# Designing a minibinder for uridine phosphorylase

The target is uridine phosphorylase from Hyphomicrobiales.

Target sequence: MLLPGDPDRVPLLAKMMDHVADFGRRREFSIVTGTYHGRPLTLCSSGIGGPSTEIALVELARLGVRRVIRIGGMSALVRDIEPGSYLCVTKALGATAVATLYGNPAIAAPGMADALSDAAATLGMPARRGPVASTDSYYFGQDRPVAGDRTTGGGEQLCRFRDQGALGVEMETETVLAVSARLGLSAGALLGAHGNRVTDAWLDEYEATQRNLLPIAGLALHNLDRKDPS

Starting binder: MTDKEAFEASQAIAEEGIVYARELKKKTGNRAAIRDEIRRVLREKIAKLLRDNGISSLDLDELVATALIHVMPLTANLEYMGDDKLRRR

Backbone model:
Amino acid sequence: MLLPGDPDRVPLLAKMMDHVADFGRRREFSIVTGTYHGRPLTLCSSGIGGPSTEIALVELARLGVRRVIRIGGMSALVRDIEPGSYLCVTKALGATAVATLYGNPAIAAPGMADALSDAAATLGMPARRGPVASTDSYYFGQDRPVAGDRTTGGGEQLCRFRDQGALGVEMETETVLAVSARLGLSAGALLGAHGNRVTDAWLDEYEATQRNLLPIAGLALHNLDRKDPS
Amino acid sequence: MTDKEAFEASQAIAEEGIVYARELKKKTGNRAAIRDEIRRVLREKIAKLLRDNGISSLDLDELVATALIHVMPLTANLEYMGDDKLRRR
Repeated sequence: MLLPGDPDRVPLLAKMMDHVADFGRRREFSIVTGTYHGRPLTLCSSGIGGPSTEIALVELARLGVRRVIRIGGMSALVRDIEPGSYLCVTKALGATAVATLYGNPAIAAPGMADALSDAAATLGMPARRGPVASTDSYYFGQDRPVAGDRTTGGGEQLCRFRDQGALGVEMETETVLAVSARLGLSAGALLGAHGNRVTDAWLDEYEATQRNLLPIAGLALHNLDRKDPS
Repeated sequence: MTDKEAFEASQAIAEEGIVYARELKKKTGNRAAIRDEIRRVLREKIAKLLRDNGISSLDLDELVATALIHVMPLTANLEYMGDDKLRRR
């Protein structure tokens, strides 16, 4: 299945699918089922942050979901990642609260990052492999001061993430990977760069970058099934 | 039978699962017990569908999860909110 953050993305992405059944929305959770290129595909939104994402994952696992790819956005932390390009996540950093409670390594499933990268390349959407950092705070935790603060300490945190090899920052991937590992799910993440924190470049419009997440992840899932037929 | 036709047939099995889940709900309020019994029945019927038609290209676990979502979608059966509803017709 694919796990966007934003529930409004679920019906928009479903327009690229066939045999769509739309189960509507409850709070931040929107869910559809259908097919993509003749294969079953479910979309469900996670909401923002670790707590909402944990609820989605636990309840989806109880429904028998076995494989989850987060599809979402990030800010790039390295100069050479252009806005509108993609990150195929190998692991997540950040010590976010929910992930820390679970205590599992936040590592993508074997072959997941390679399948995502190969799919992106096949579709002419080159992507980089590497770690992502997750934070519980969009503002202080990502060096965005509030209430007249001049500094947050977040700039030092972003530097530490980059020194540890993180290529981007967002708010859910560490929880996706850590909770999924506890539940015995196969998990990964594919992230579109909406902006770059080094160059201050950003996209005026994210829609095309967000739409392309479905074709990339869908092809990656197809190729993973072909390599591991059951 | 094509993979498309097999998926459509598994959705018809999911619709039968909704009817059966309603009968179970008359007997118990135990959400986990209803879910586990419906999953068992859906798995049995979908596994037979795939065997009888020689379908090896579709994942049984994925089809069963998709069918169970049709019976008990998160938007009507979200445990943390105390929801215990089945899909409405």

All structures and binding effects here are computed by a model rather than measured.

## E62->Y and M81->D

Binder E62 lies against target P40, near the like-charged D225, while M81 touches target R26 and R27. Do these replacements weaken the predicted hold?

Yes, it is reduced. The model cannot place this variant reliably, so contacts offer no explanation.

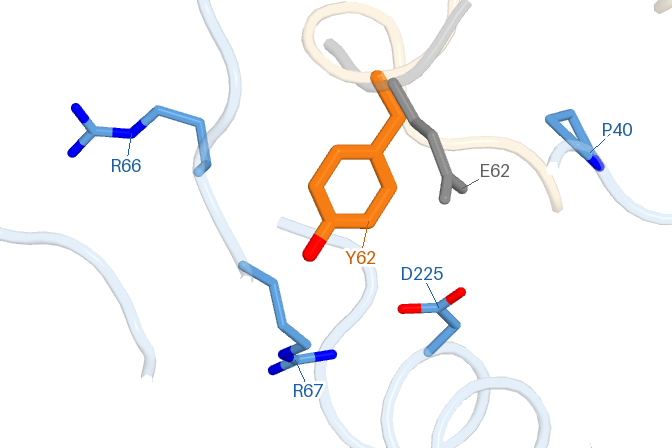
E62->Y near target P40 and D225, with the old side chain gray, the new one orange and target residues blue. In every panel, a dashed line is a polar contact in that particular model; the discussion ignores those that don't recur across predictions.

## I69->L and Y80->R

Binder I69 nestles among target F23, I31, T33 and L63; Y80 touches target R27 and I55. Where does this variant land relative to the running best?

Far below it, in the prediction. Its pose is too uncertain to show which replacement matters.

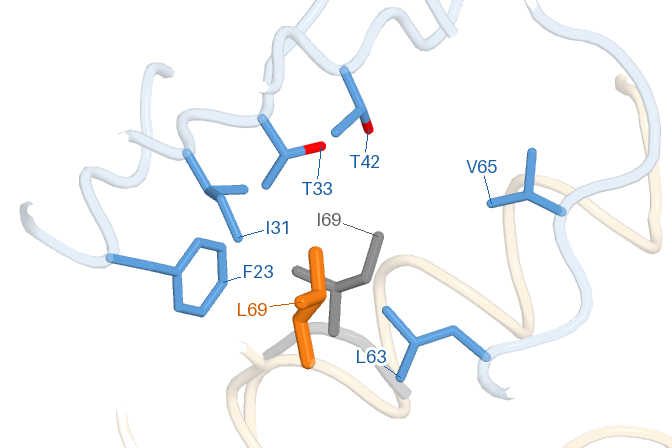
I69->L near target F23, I31, T33 and L63.

## R39->M and P73->F

Binder R39 hydrogen-bonds to the backbone of target R62, and P73 touches target F23. Is this variant expected to bind worse?

No, far better, and it becomes the running best. M39 meets target L63, while F73 reaches both F23 and I31. Fuller coverage of this hydrophobic patch probably helps, as may removing a proline from the binder's third helix.

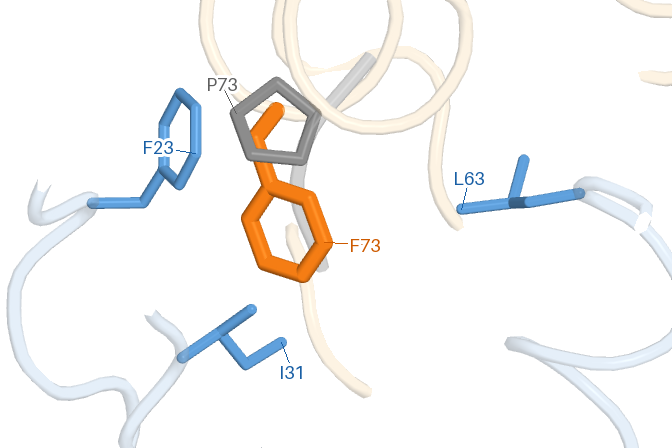
P73->F near target F23, I31 and L63.

## I69->S and F73->V

Binder I69 now touches target F23, T33, T42, L60 and L63, beside F73 on target F23 and I31. Is this pair an upgrade?

No, a large predicted downgrade. S69 only grazes the patch, and V73 loses target I31. The smaller side chains likely leave hydrophobic surface uncovered.

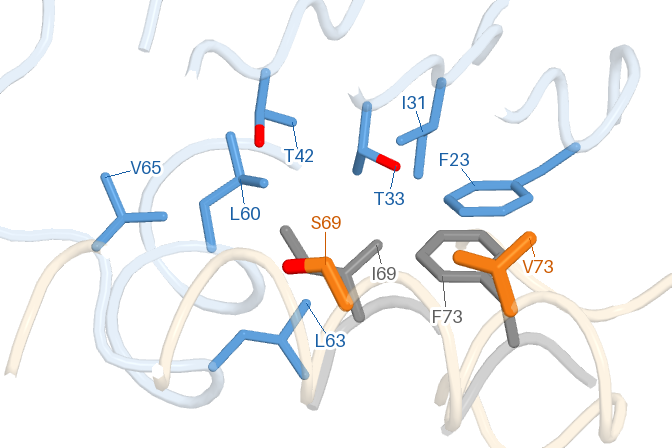
I69->S and F73->V near target F23, I31, L60 and L63.

## D59->Y and H70->M

Binder D59, in a loop, has no lasting target contact; H70 rests on target F23. Is this variant predicted to bind worse than the running best?

No, it is better, and both replacements carry forward. Y59 lies against target R39, P40 and D225, while M70 keeps the F23 contact. The ring plausibly extends the interface, though methionine may also suit its nonpolar neighbor.

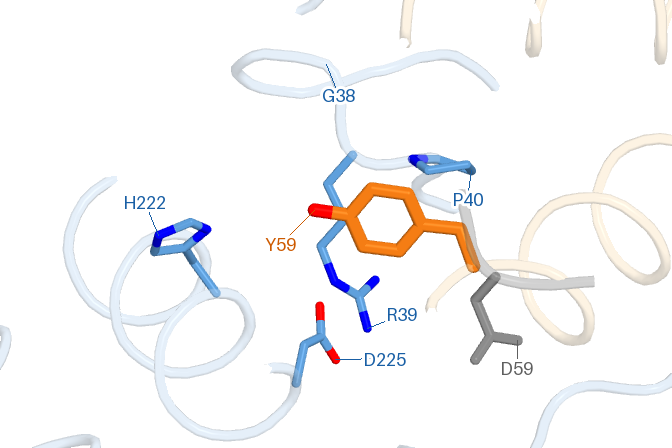
D59->Y near target R39, P40 and D225.

## A65->L and M70->Y

Binder A65 sits against target G64 and V65, and M70 against target F23. Do these replacements reduce predicted affinity?

Yes, it seems to decrease. L65 touches target L63 and V65, Y70 stays on F23, and binder I69 loses target L63. The added bulk may nudge the helix out of place.

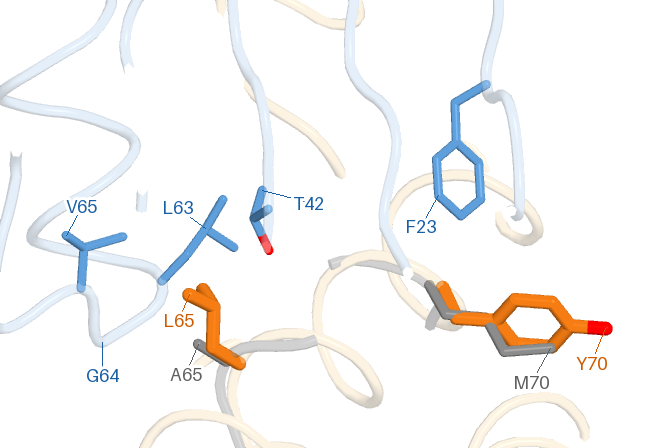
A65->L and M70->Y near target F23, L63, G64 and V65.

## F7->Y and R87->H

Binder F7 touches target H19, G34, T35 and P40; R87 is near the like-charged target R26. Do these replacements loosen the modelled hold?

No, it is about the same, and the running best stays. Y7 keeps those contacts and hydrogen-bonds to the target's G34 backbone, while H87 has no stable partner. The new bond may merely replace one with water.

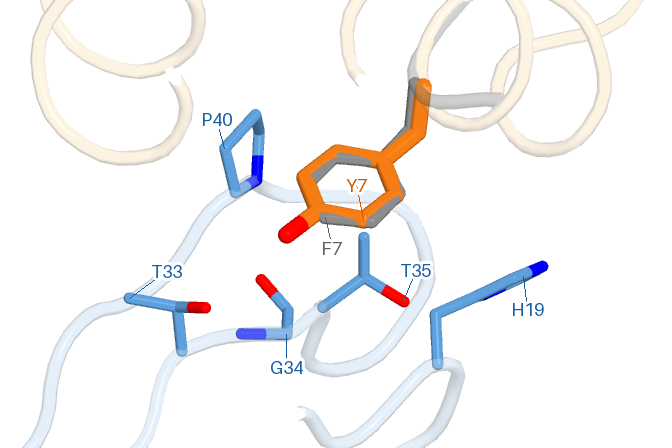
F7->Y near target H19, G34, T35 and P40.

## E8->D and Y80->M

Binder E8 hydrogen-bonds to target H19. Y80 touches target R27, F29 and I55, and its backbone bonds to target E59. Where does this variant land against the running best?

Below it, as computed. The shorter D8 only brushes target H19, and M80 keeps the backbone bond but loses F29. Either loss could matter.

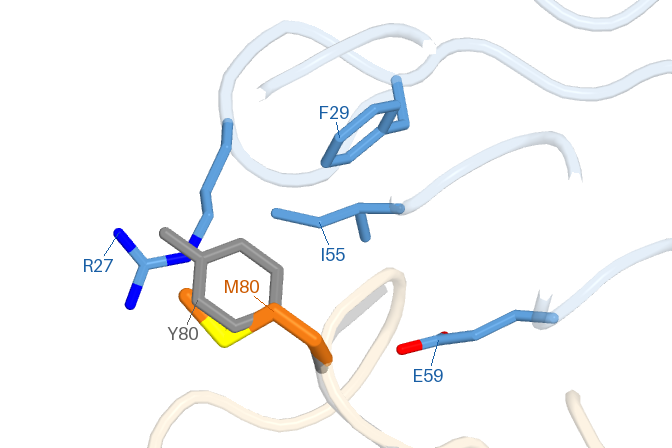
Y80->M near target R27, F29, I55 and E59.

## F7->L and M81->F

Binder F7 spans target H19, G34, T35 and P40; M81 now touches target F29, I31 and E59. Is this variant expected to bind worse?

Yes, worse. L7 loses target G34 and P40, although F81 adds A56, L60 and L63. Losing the ring at 7 may outweigh that gain, or F81 may crowd its site.

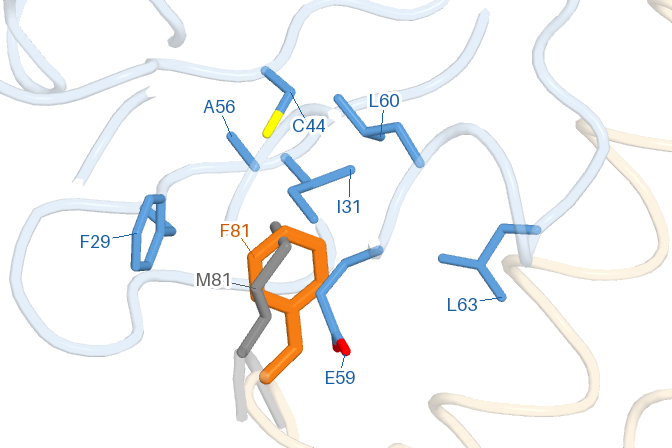
M81->F near target F29, I31, A56, E59, L60 and L63.

## M39->R and L74->K

Binder M39 touches target L63, and L74 touches target F23. Is this pair an upgrade?

No, more of a predicted sidegrade, and it is not kept. Binder R39 regains its bond to the target's R62 backbone, and K74 still meets F23. This suggests that the earlier large gain owed more to F73 than to M39.

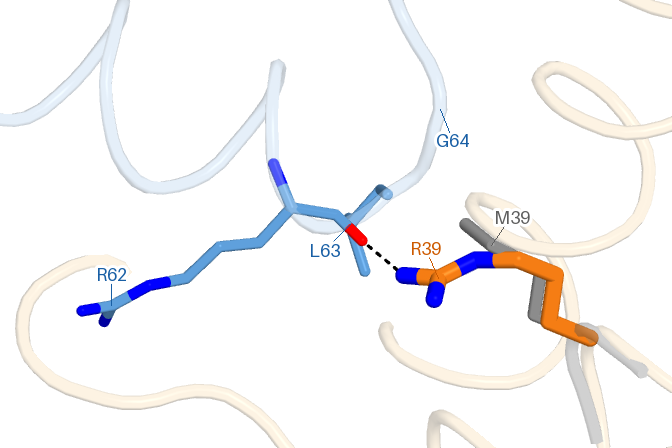
M39->R near target R62 and L63.

## E79->T and Y80->L

Binder E79 forms a salt bridge with target R62 but lies near the like-charged E59. Y80 touches target R27, F29 and I55, with its backbone bonded to E59. Is this variant predicted to bind worse than the running best?

Yes, it is worse. T79 meets target R26 instead, and L80 touches F29 and E59 without the backbone bond. Losing both polar links probably loosens this binder loop.

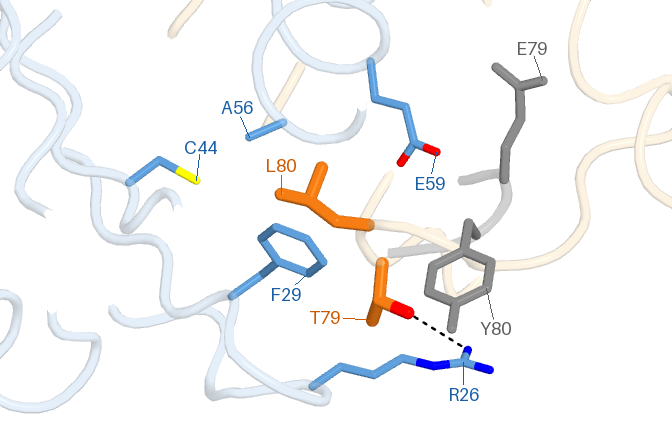
Y80->L and E79->T near target R26, F29 and E59, with the old binder laid onto the new pose.

## E62->Y and F73->H

Binder E62 now forms a salt bridge with target R39, while F73 covers target F23 and I31. Do these replacements reduce predicted affinity?

Yes, it seems to fall sharply. Y62 trades the bridge for a hydrogen bond to target D225. H73 bonds to target R26 and the F23 backbone but leaves I31. These bonds apparently cannot repay the lost charge pairing and nonpolar contact.

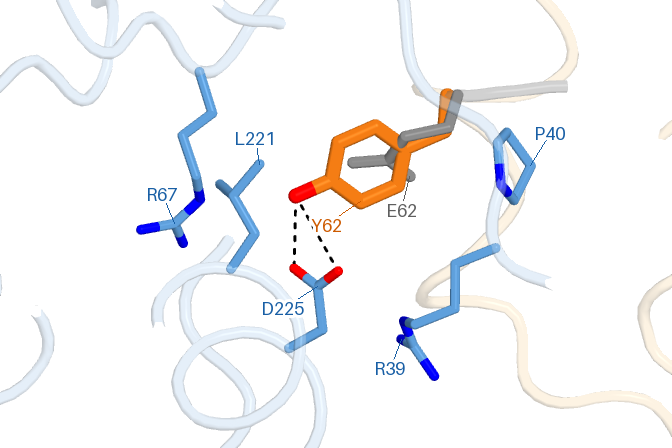
E62->Y near target R39, P40 and D225.

## I69->M and F73->L

Binder I69 and F73 together cover the patch around target F23, I31, L60 and L63. Do these replacements weaken the modelled hold?

Yes, greatly. M69 gains target I31 but loses F23, T33 and L60, while L73 keeps F23 and I31. Both remain hydrophobic, so shape seems to matter too.

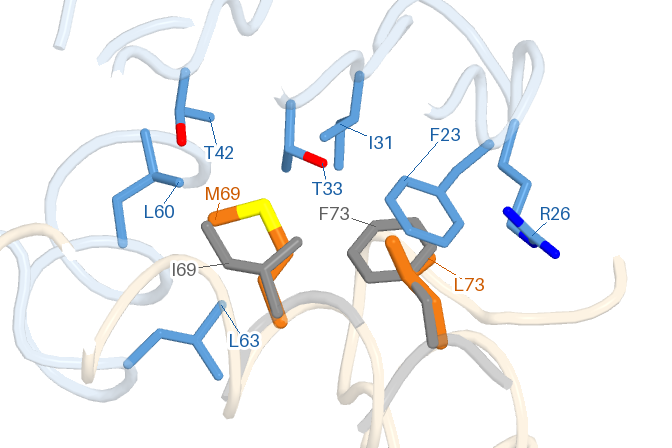
I69->M and F73->L near target F23, I31, T33, L60 and L63.

## E62->Y and L86->Q

Binder E62 pairs with target R39 and touches P40; L86 only skims target R27. Where does this variant land relative to the running best?

Far below it, by prediction. Neither new residue keeps a lasting contact. Since L86 touched so little, Y62 is the likelier cause, consistent with its earlier variants.

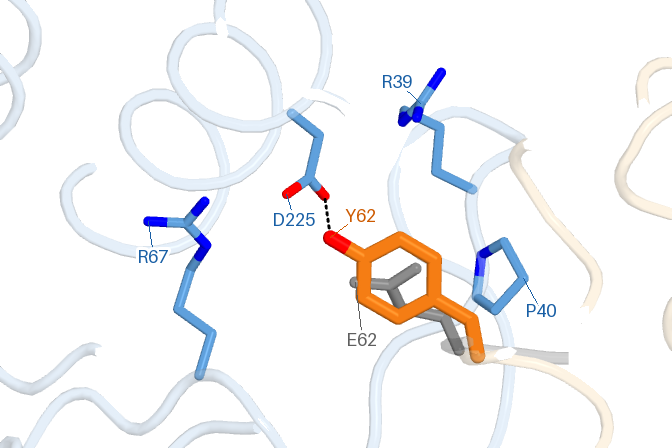
E62->Y near target R39, P40 and D225.

## S10->R and A67->W

Neither binder S10 nor A67 makes steady contact with the target. Is this variant expected to bind worse?

No, better, and it becomes the running best. W67 lies across target A21, F23 and T33, while R10 only grazes T35. Binder F7 shifts onto target V20, A21 and T33. The broad tryptophan ring likely helps by covering exposed strand surface.

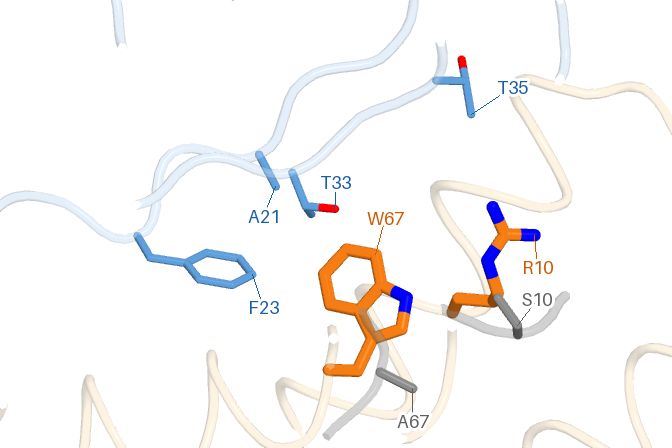
A67->W and S10->R near target A21, F23, T33 and T35.

## D3->S and W67->I

Binder D3 brushes target H19, and W67 covers target A21, F23 and T33. Is this pair an upgrade?

No, a large predicted downgrade. S3 remains marginal, I67 makes no lasting contact, and binder F7 loses target V20 and A21. Isoleucine is probably too short to stand in for tryptophan.

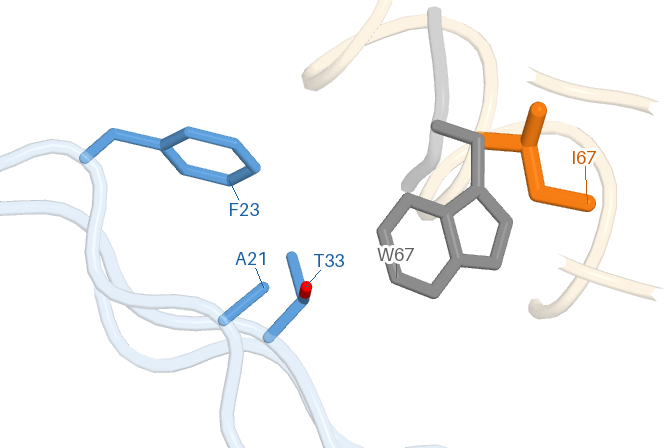
W67->I near target A21, F23 and T33.

## The resulting design

The overall best carries S10->R, R39->M, D59->Y, A67->W, H70->M and P73->F. It is predicted to bind far better than the start, with a confidently modelled interface.

Final binder: MTDKEAFEARQAIAEEGIVYARELKKKTGNRAAIRDEIMRVLREKIAKLLRDNGISSLYLDELVATWLIMVMFLTANLEYMGDDKLRRR

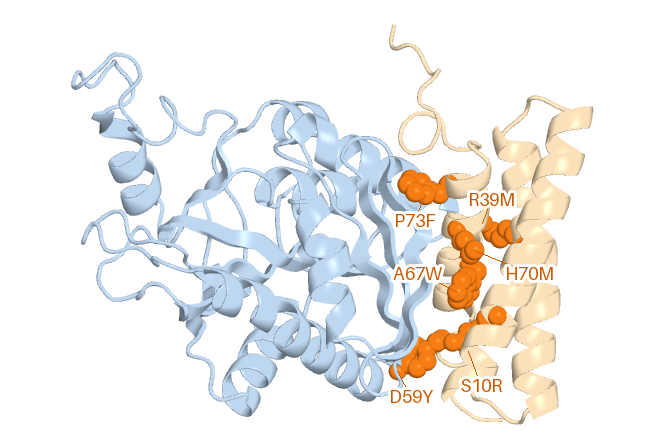
The final complex, with the target pale blue, the binder pale orange and side chains that differ from the start as orange spheres.

## What this target wants

Replacements came in pairs, so individual roles are inferred. The predictions favor a hydrophobic helix face over target A21, F23, I31, T33, L60 and L63, with tryptophan at binder position 67, isoleucine at 69 and phenylalanine at 73. Nearby, they favor a small residue at 65 and methionine at 70.

Around that core, they favor aromatic rings at binder position 7 near target H19, at 59 near target P40, and at 80 near target F29 and I55. Binder glutamates 62 and 79 pair with target R39 and R62 respectively, while the backbone of binder Y80 and M81 bonds to target E59.

The predictions argue against tyrosine at binder position 62, extra bulk at 65, and shrinking, reshaping or adding polarity to the core. Extra contacts or hydrogen bonds alone do not assure better predicted binding.